Side-chain recognition of a family 17 hydrolase by an antibody Fv

The target, a hydrolase family 17 protein from Musa troglodytarum: MDFFSKIGSPFYINAYPFLAYKSDPDHIDNNYALFRSNAGIHDAKTGLHYDNMFDAQIDAVYAALEATGYGKMEVRVSETGWASGGDENQAGATVQNARTYNFNLRKRLFKKKGTPRRHDGQRWWSRLIFCFV

The starting Fv: VH: QVQLVQSGAEVKKPGSSVKVSCKASGGSFSNLEISWVRQAPGQGLEWMGRIYPLLGIPNYAQKFQGRVTITADESTSTAYMELSSLRSEDTAVYYCASHNFLLAFGARGFDIWGQGTMVTVSS VL: DIQMTQSPSSLSASVGDRVTITCRASQGVSYYLAWYQQKPGKAPKLLIYDADSLKTGVPSRFSGSGSGTDFTFTISSLQPEDIATYYCQQSKSTPLTFGGGTKVEIK

Structure prediction before any mutation:
Amino acid sequence: MDFFSKIGSPFYINAYPFLAYKSDPDHIDNNYALFRSNAGIHDAKTGLHYDNMFDAQIDAVYAALEATGYGKMEVRVSETGWASGGDENQAGATVQNARTYNFNLRKRLFKKKGTPRRHDGQRWWSRLIFCFV
Amino acid sequence: QVQLVQSGAEVKKPGSSVKVSCKASGGSFSNLEISWVRQAPGQGLEWMGRIYPLLGIPNYAQKFQGRVTITADESTSTAYMELSSLRSEDTAVYYCASHNFLLAFGARGFDIWGQGTMVTVSS
Amino acid sequence: DIQMTQSPSSLSASVGDRVTITCRASQGVSYYLAWYQQKPGKAPKLLIYDADSLKTGVPSRFSGSGSGTDFTFTISSLQPEDIATYYCQQSKSTPLTFGGGTKVEIK
């Protein structure tokens, strides 16, 4: 089934701040990726402020959908998670970080708040959350 | 750090097709916007089209509409550009170029480029 | 399509000189403009995005300014390693379009 067959239904993504953090741990704030207190990132072009990477990833997809003519599609997250361990090359993959991520994500979802770009959008997510090695 | 590595140079006859690959490594392929830009010998840069691998949706410059096909294979982290009905004026270096759109606040513009693929169209 | 007119097409200057390149868009592109450097046989390299934002790691002698239709790229003190062709590029609308390029040489 191609993308055009899905017009009129939500677009589902896998959003993994862990994978973004692992890819560039020197330039990505661990607190931003883990929903912990941080200064946040201000997008001067839109005037929007992001206090976590999960919301920023969702809004990047909304921006890409708008750019390709599908700006009215709803975005939902089908997968997310944080690795609890693994190979020596997995920056940030600890049991503590995985627990922090999962706890803070669930707390944020219970607030039923959208993203900066979609305040009043879909607030509830059906989630498969991985804690993986 | 993401790197883009392209397939090797090709020599093609007029009327045939060429398919150039662009493999991403060192980061998440789904996070990229990937464009194809060509440069004829001694000439400037010309954007051909783009794809968001996450969405699987290409956009093409009107000039190439009907002759170009841009695809992405997430399982191999590889984008492809296929140009059909080749003419001598299609002789150029073909670049893939991208940025990480899921970082939202990184550099806007093509901050990651492949090494280029020379395609020569001659009889 | 938005046409990008870049001038001059080439220039020659001495080490230490201030170099200015202009780029004009046929329609307003707001701040959606980038500047690239390309050395012979190499892929282009992004220097400036969003008209005036210097990419991390790019020397501070490079700068950009402008918005809308008129843009300027400046090298405050030309160095030997700055011999290259420079391109502007708009990203407001598809097709994304580049200027014709400015070849910079040392006298």

The site was largely helical and nonpolar. In CDR-H2, VH Y52, L54, L55 and I57 covered the target helix from V61 to T68, also reaching F3, F11 and Y70. In CDR-H3, VH F101, L102 and L103 met target A60, V61, Q57 and A20, while VH F105 lay against I41, D43, Y50 and A56.

No binding was measured, and every structure and outcome here is a prediction. Binder residues are marked VH or VL and numbered sequentially along each chain; unmarked residues are the target's. Each variant was made from, and compared with, the best design so far, called the template.

VH L54W/L102V/F105N ranked far worse and could not be placed reliably. It enlarged the side chain on target V61, shortened the one on Q57 and replaced a well-packed ring with an amide, any of which might have disturbed the fit.

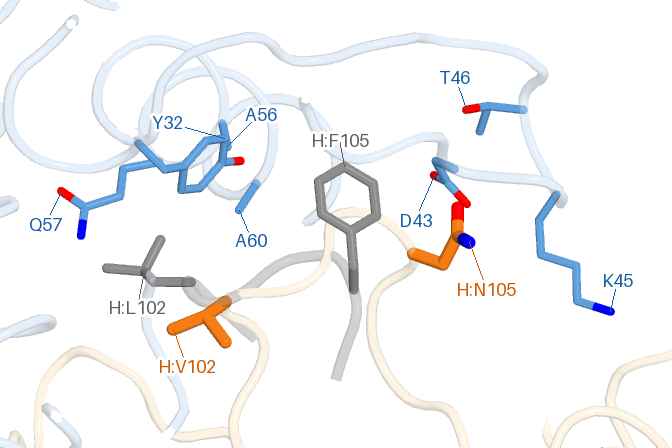
VH F105N and L102V (old side chains gray, new orange) overlaid on the template pose near target D43, A56 and Q57 (blue). Each close-up shows one of several predicted models, with close polar atoms joined by dashes; some don't hold up in repeat predictions, and the text doesn't count them.

For VH L55V/F105L with VL Y31H/D50E, predicted affinity was lower and the pose uncertain. Neither VL position had made steady contact, so the smaller VH side chains were likelier causes. Valine may have fallen short of target F11, A64 and L65.

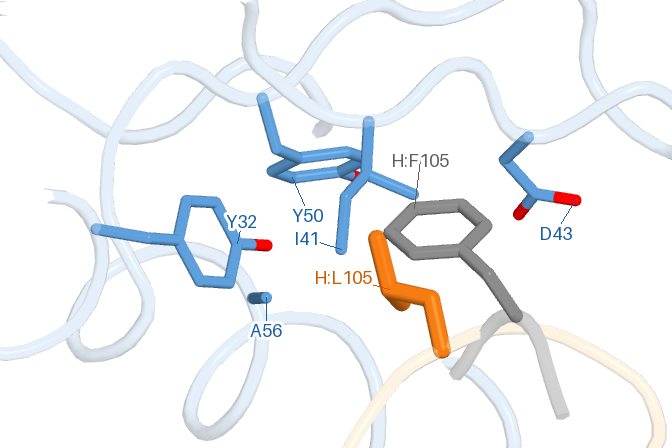
VH F105L beside target I41, D43, Y50 and A56.

VH F101P/F105L/R108H was inferior by the score, with no dependable model. Proline removed the ring covering target A60 and V61 and would restrict the loop backbone, while histidine gave up a full positive charge near D43.

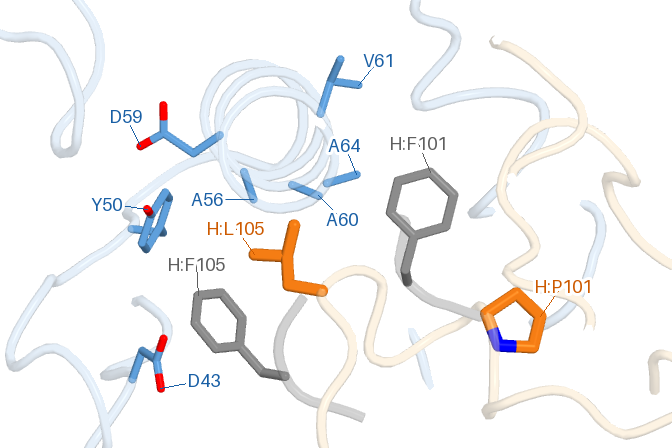
VH F105L and F101P overlaid on the template pose near target Y50, A60 and V61.

VH R50Q/L103V/F105L was predicted to be neutral, and the template stayed. VH R50 had only grazed target A67, and VH V103 merely brushed A20 and I28. VH L105 retained D43, Y50 and A56, exchanging I41 for A60, which suggested that this leucine alone had not caused the two preceding losses.

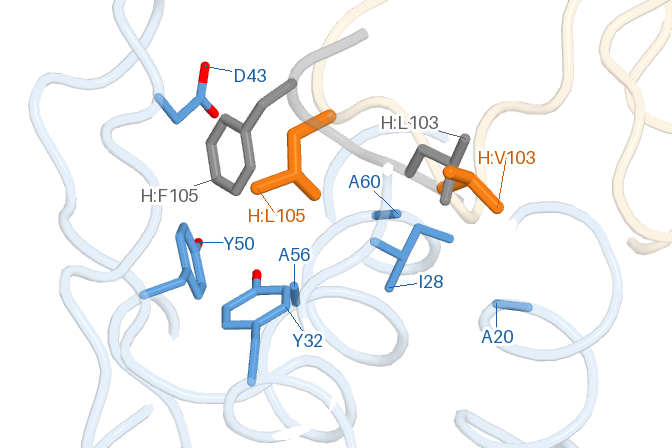
VH F105L and L103V with target A20, I28, D43 and Y50.

VH L55M/I57P/F101R was predicted to be strongly deleterious, and its placement was unresolved. Arginine brought charge to the nonpolar target A60 and V61, where burial would be costly. The contacts of both mutated CDR-H2 residues were also at risk.

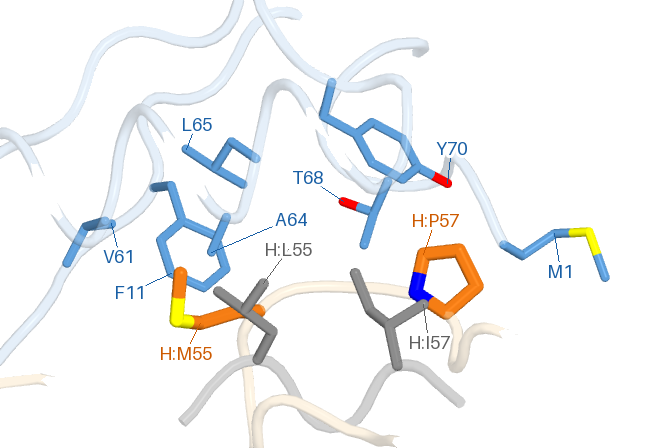
VH L55M and I57P near target F11, L65, T68 and Y70.

VH R50F/L55Y/F105W scored far below the template and yielded no trustworthy pose. All three mutations introduced bulky aromatics, and tyrosine may have crowded the space that leucine filled among target F11, A64 and L65.

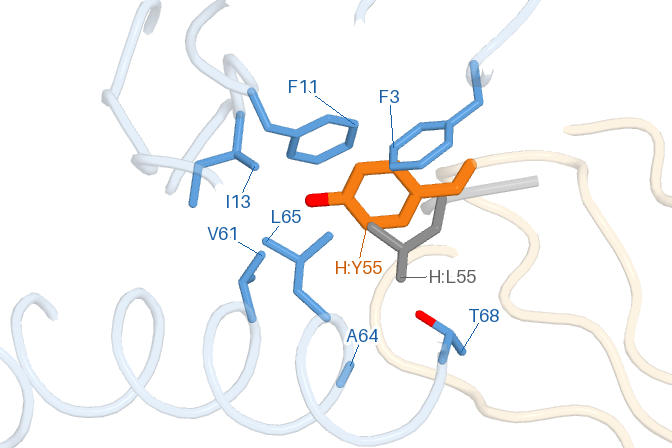
VH L55Y overlaid on the template pose near target F11, A64 and L65.

VH L55I with VL Y32F/S91E ranked better and became the template. Isoleucine, the same size as leucine, kept target F11, A64 and L65. Two previously unengaged positions joined the interface: VL F32 packed against target A44 and K45, and the VL E91 backbone hydrogen-bonded to K45. The gain plausibly came from this wider footprint, although no mutation was tested alone.

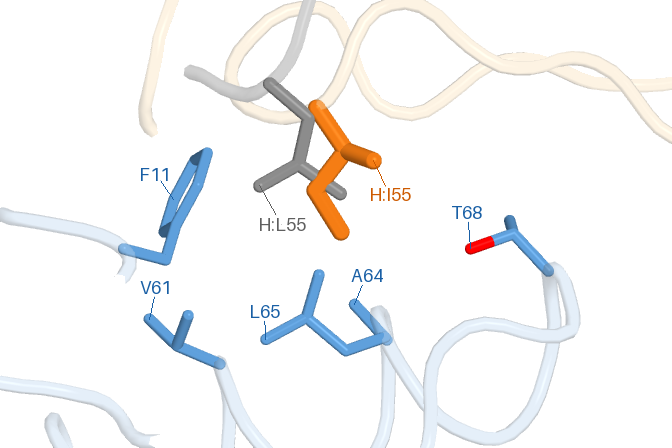
VH L55I among target F11, A64 and L65.

Predicted affinity was much lower for VH I55W/N59Y/F101L/L103F, whose pose was unreliable. Tryptophan was probably too large beside target F11 and L65. The variant also removed the VH N59 amide, which had hydrogen-bonded to the A67 backbone, and the VH F101 ring on A60.

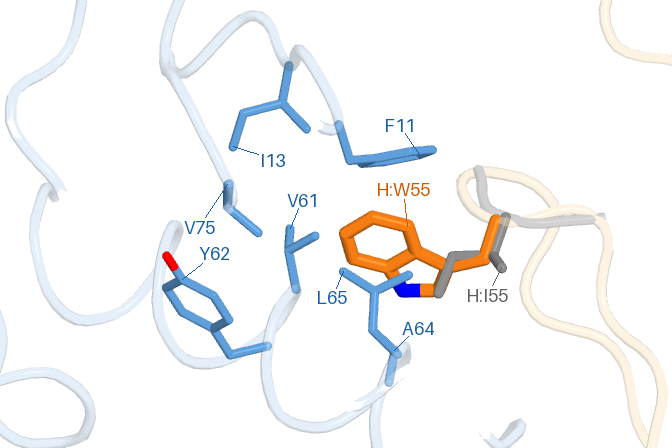
VH I55W overlaid on the template pose near target F11, V61 and L65.

VH N59S/F105V with VL T56E was predicted to be tolerated, but brought no gain and was not kept. Serine lost the bond to target A67, while VL E56 formed one with H27, perhaps in compensation. VH V105 still reached D43 and Y50 and added I41, so packing there did not require a ring.

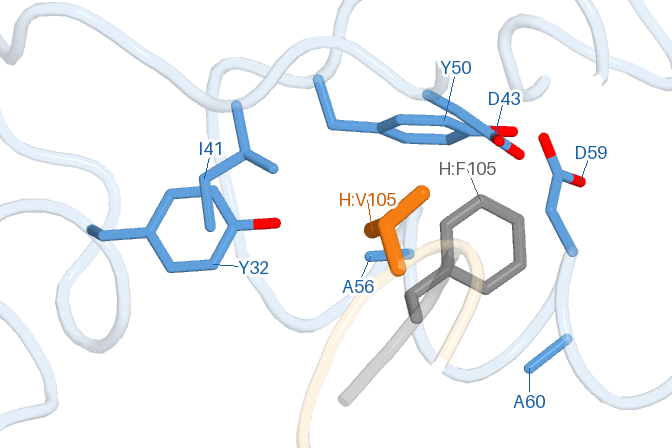
VH F105V beside target I41, D43 and Y50.

VH Y52L/L54V/F105R with VL F32Q was predicted to be severely damaging, and no clear arrangement emerged. It shrank two residues covering target F11, V61, A64 and T68, and put polar groups in place of two packed rings. Lost nonpolar coverage was one possible explanation.

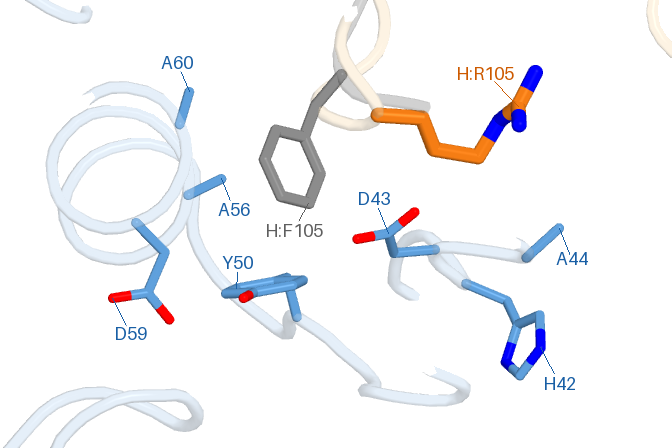
VH F105R overlaid on the template pose near target D43, Y50 and A56.

VH F101L/F105K/A107N ranked much worse, without a credible pose. Lysine might have paired with target D43 but, like arginine, would have brought charge into largely nonpolar surroundings. The ring on A60 was also missing again.

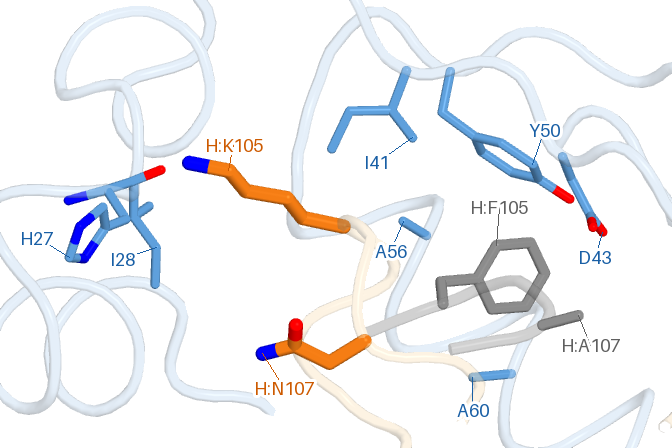
VH F105K and A107N overlaid on the template pose near target I28, D43 and Y50.

VH F101L/L102P/L103F was markedly inferior by the score and could not be positioned with confidence. It altered consecutive residues facing target A60, Q57 and A20, and proline may have distorted the loop. Every variant lacking VH F101 had lost ground, though always alongside other mutations.

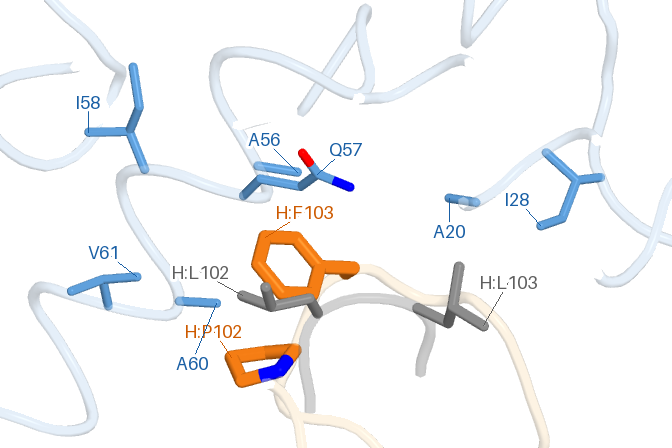
VH L103F and L102P overlaid on the template pose near target A20, Q57 and A60.

With VH I55Y/I57W/N59D/L102Q, predicted affinity fell sharply and the pose was indeterminate. Large rings replaced the isoleucines against target F11, L65, T68 and Y70, probably crowding the helix. Aspartate also could not ordinarily donate a hydrogen bond to the A67 backbone.

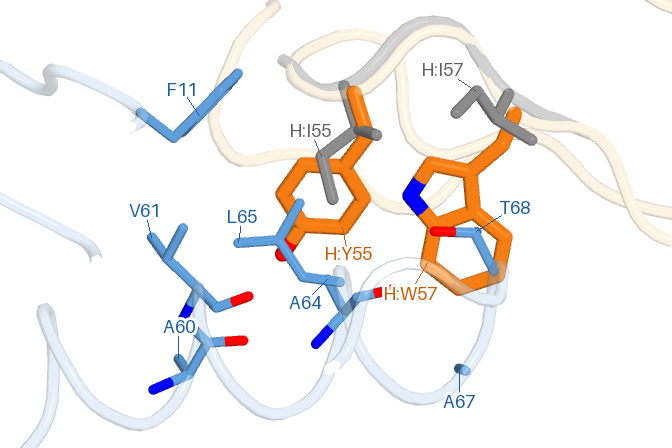
VH I55Y and I57W overlaid on the template pose near target F11, L65 and T68.

VH R50Y/Y52W/F105T was predicted to be highly deleterious, leaving its contacts uncertain. Tryptophan may have fitted poorly where VH Y52 had rested on target A64 and T68. Threonine resembled the valine already tolerated at VH 105, making the CDR-H2 mutations likelier causes.

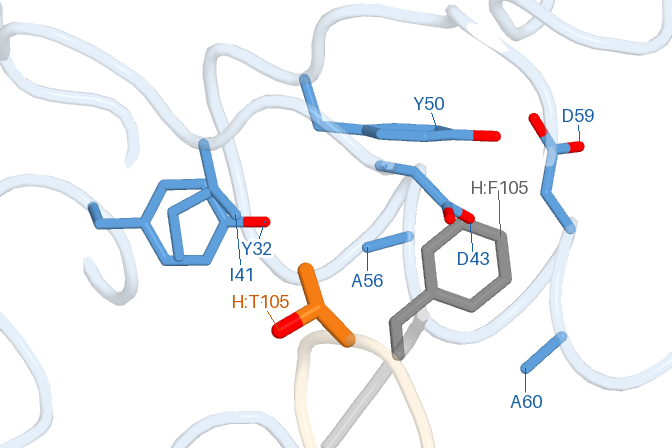
VH F105T near target I41, D43 and Y50.

VH I55D/I57V/N59D ranked far below the template and had no settled pose. A carboxylate among target F11, A64 and L65 would shed water without finding a partner, and valine offered less surface to T68 and Y70.

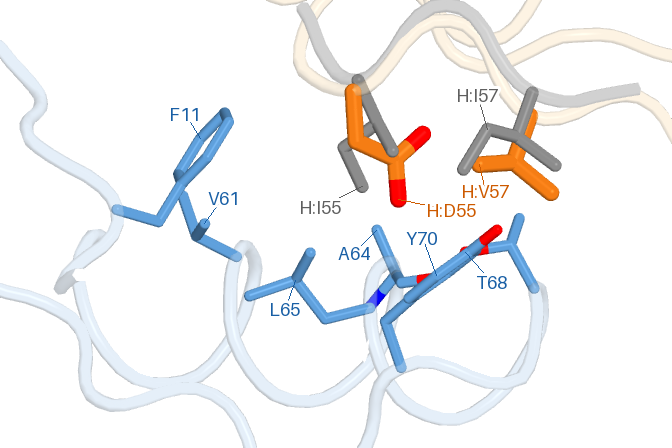
VH I55D and I57V overlaid on the template pose near target F11, L65 and Y70.

VH N31S/F105T/A107P with VL F32A was predicted to be beneficial and was carried forward. VH T105 lay against target Y32 and I41 rather than D43 and Y50. The VH L102 backbone gained a hydrogen bond to Q57, and VH A104 met A56. VH S31, VH P107 and VL A32 made no steady contact, so the ring packing on A44 and K45 was lost. The smaller residue and the proline may have let CDR-H3 settle differently.

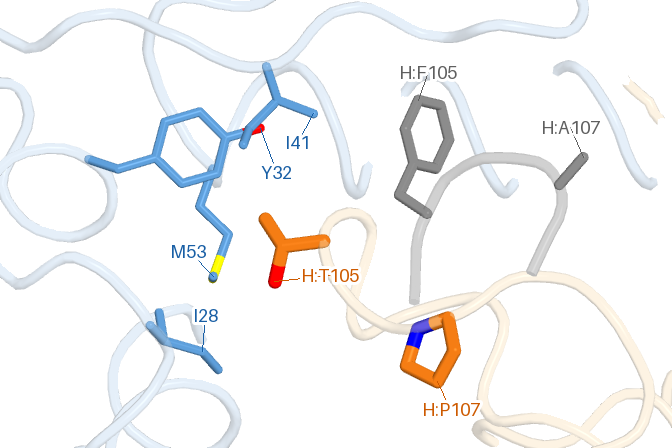
VH F105T and A107P near target I28, Y32 and I41, with the old binder overlaid on the new pose.

VH L103Y with VL K92Y/T94S was superior by the score and became the template. VH Y103 stayed on target A20. VL K92 had hydrogen-bonded to the K45 backbone; VL Y92 bonded to K45 through its own backbone and also packed against it, as a ring can along a lysine's aliphatic stem. VL Y31 reached A44, while VL S94 remained uninvolved. VH L102 packed on Q57 but lost its hydrogen bond, and the contacts of VH N59 with A67 and VH L54 with F11 disappeared. Which mutation supplied the gain was unresolved.

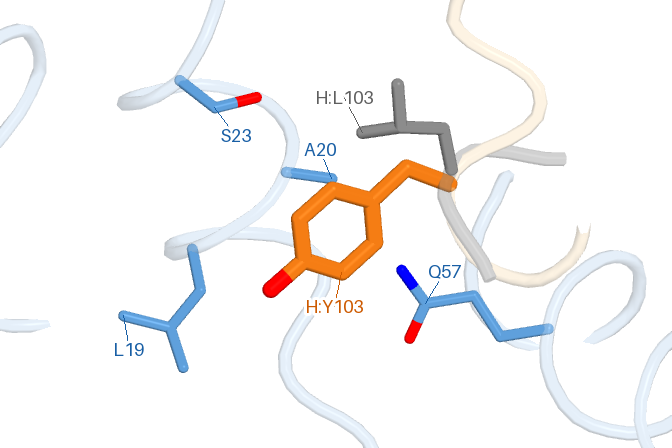
VH L103Y near target L19, A20 and S23.

This design was the best overall, ranking far above the start with a confidently modelled interface. It carried VH N31S/L55I/L103Y/F105T/A107P and VL Y32A/S91E/K92Y/T94S.

Its sequence: VH: QVQLVQSGAEVKKPGSSVKVSCKASGGSFSSLEISWVRQAPGQGLEWMGRIYPLIGIPNYAQKFQGRVTITADESTSTAYMELSSLRSEDTAVYYCASHNFLYATGPRGFDIWGQGTMVTVSS VL: DIQMTQSPSSLSASVGDRVTITCRASQGVSYALAWYQQKPGKAPKLLIYDADSLKTGVPSRFSGSGSGTDFTFTISSLQPEDIATYYCQQEYSSPLTFGGGTKVEIK

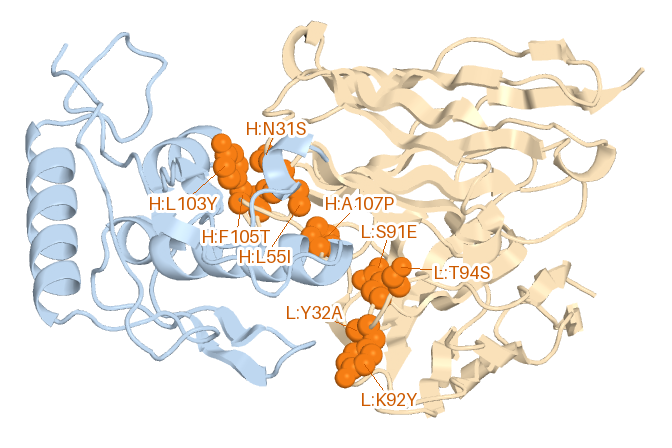
The final complex, with the target pale blue, the binder pale orange and side chains differing from the start as orange spheres.

The predictions favored a close nonpolar fit along the target helix: VH Y52 on A64 and T68, a leucine-sized branched residue at VH 55 among F11, A64 and L65, VH I57 on F4, T68 and Y70, and VH F101 on A60 and A64. VH L102 covered Q57, and leucine or tyrosine at VH 103 covered A20. VH 105 accepted leucine, valine or threonine in suitable company; in the final model its threonine touched I28, while VH R108 formed a salt bridge with D43.

The favored designs also engaged the target A44–K45 loop, ultimately through packing by VL Y31, A32, D50 and Y92 and hydrogen bonds involving backbone atoms from VL S30, E91 and Y92. As inferences from combined mutations, the predictions argued against large rings or charge at VH 55, replacement of VH Y52, I57 or F101, and long cationic side chains at VH 105.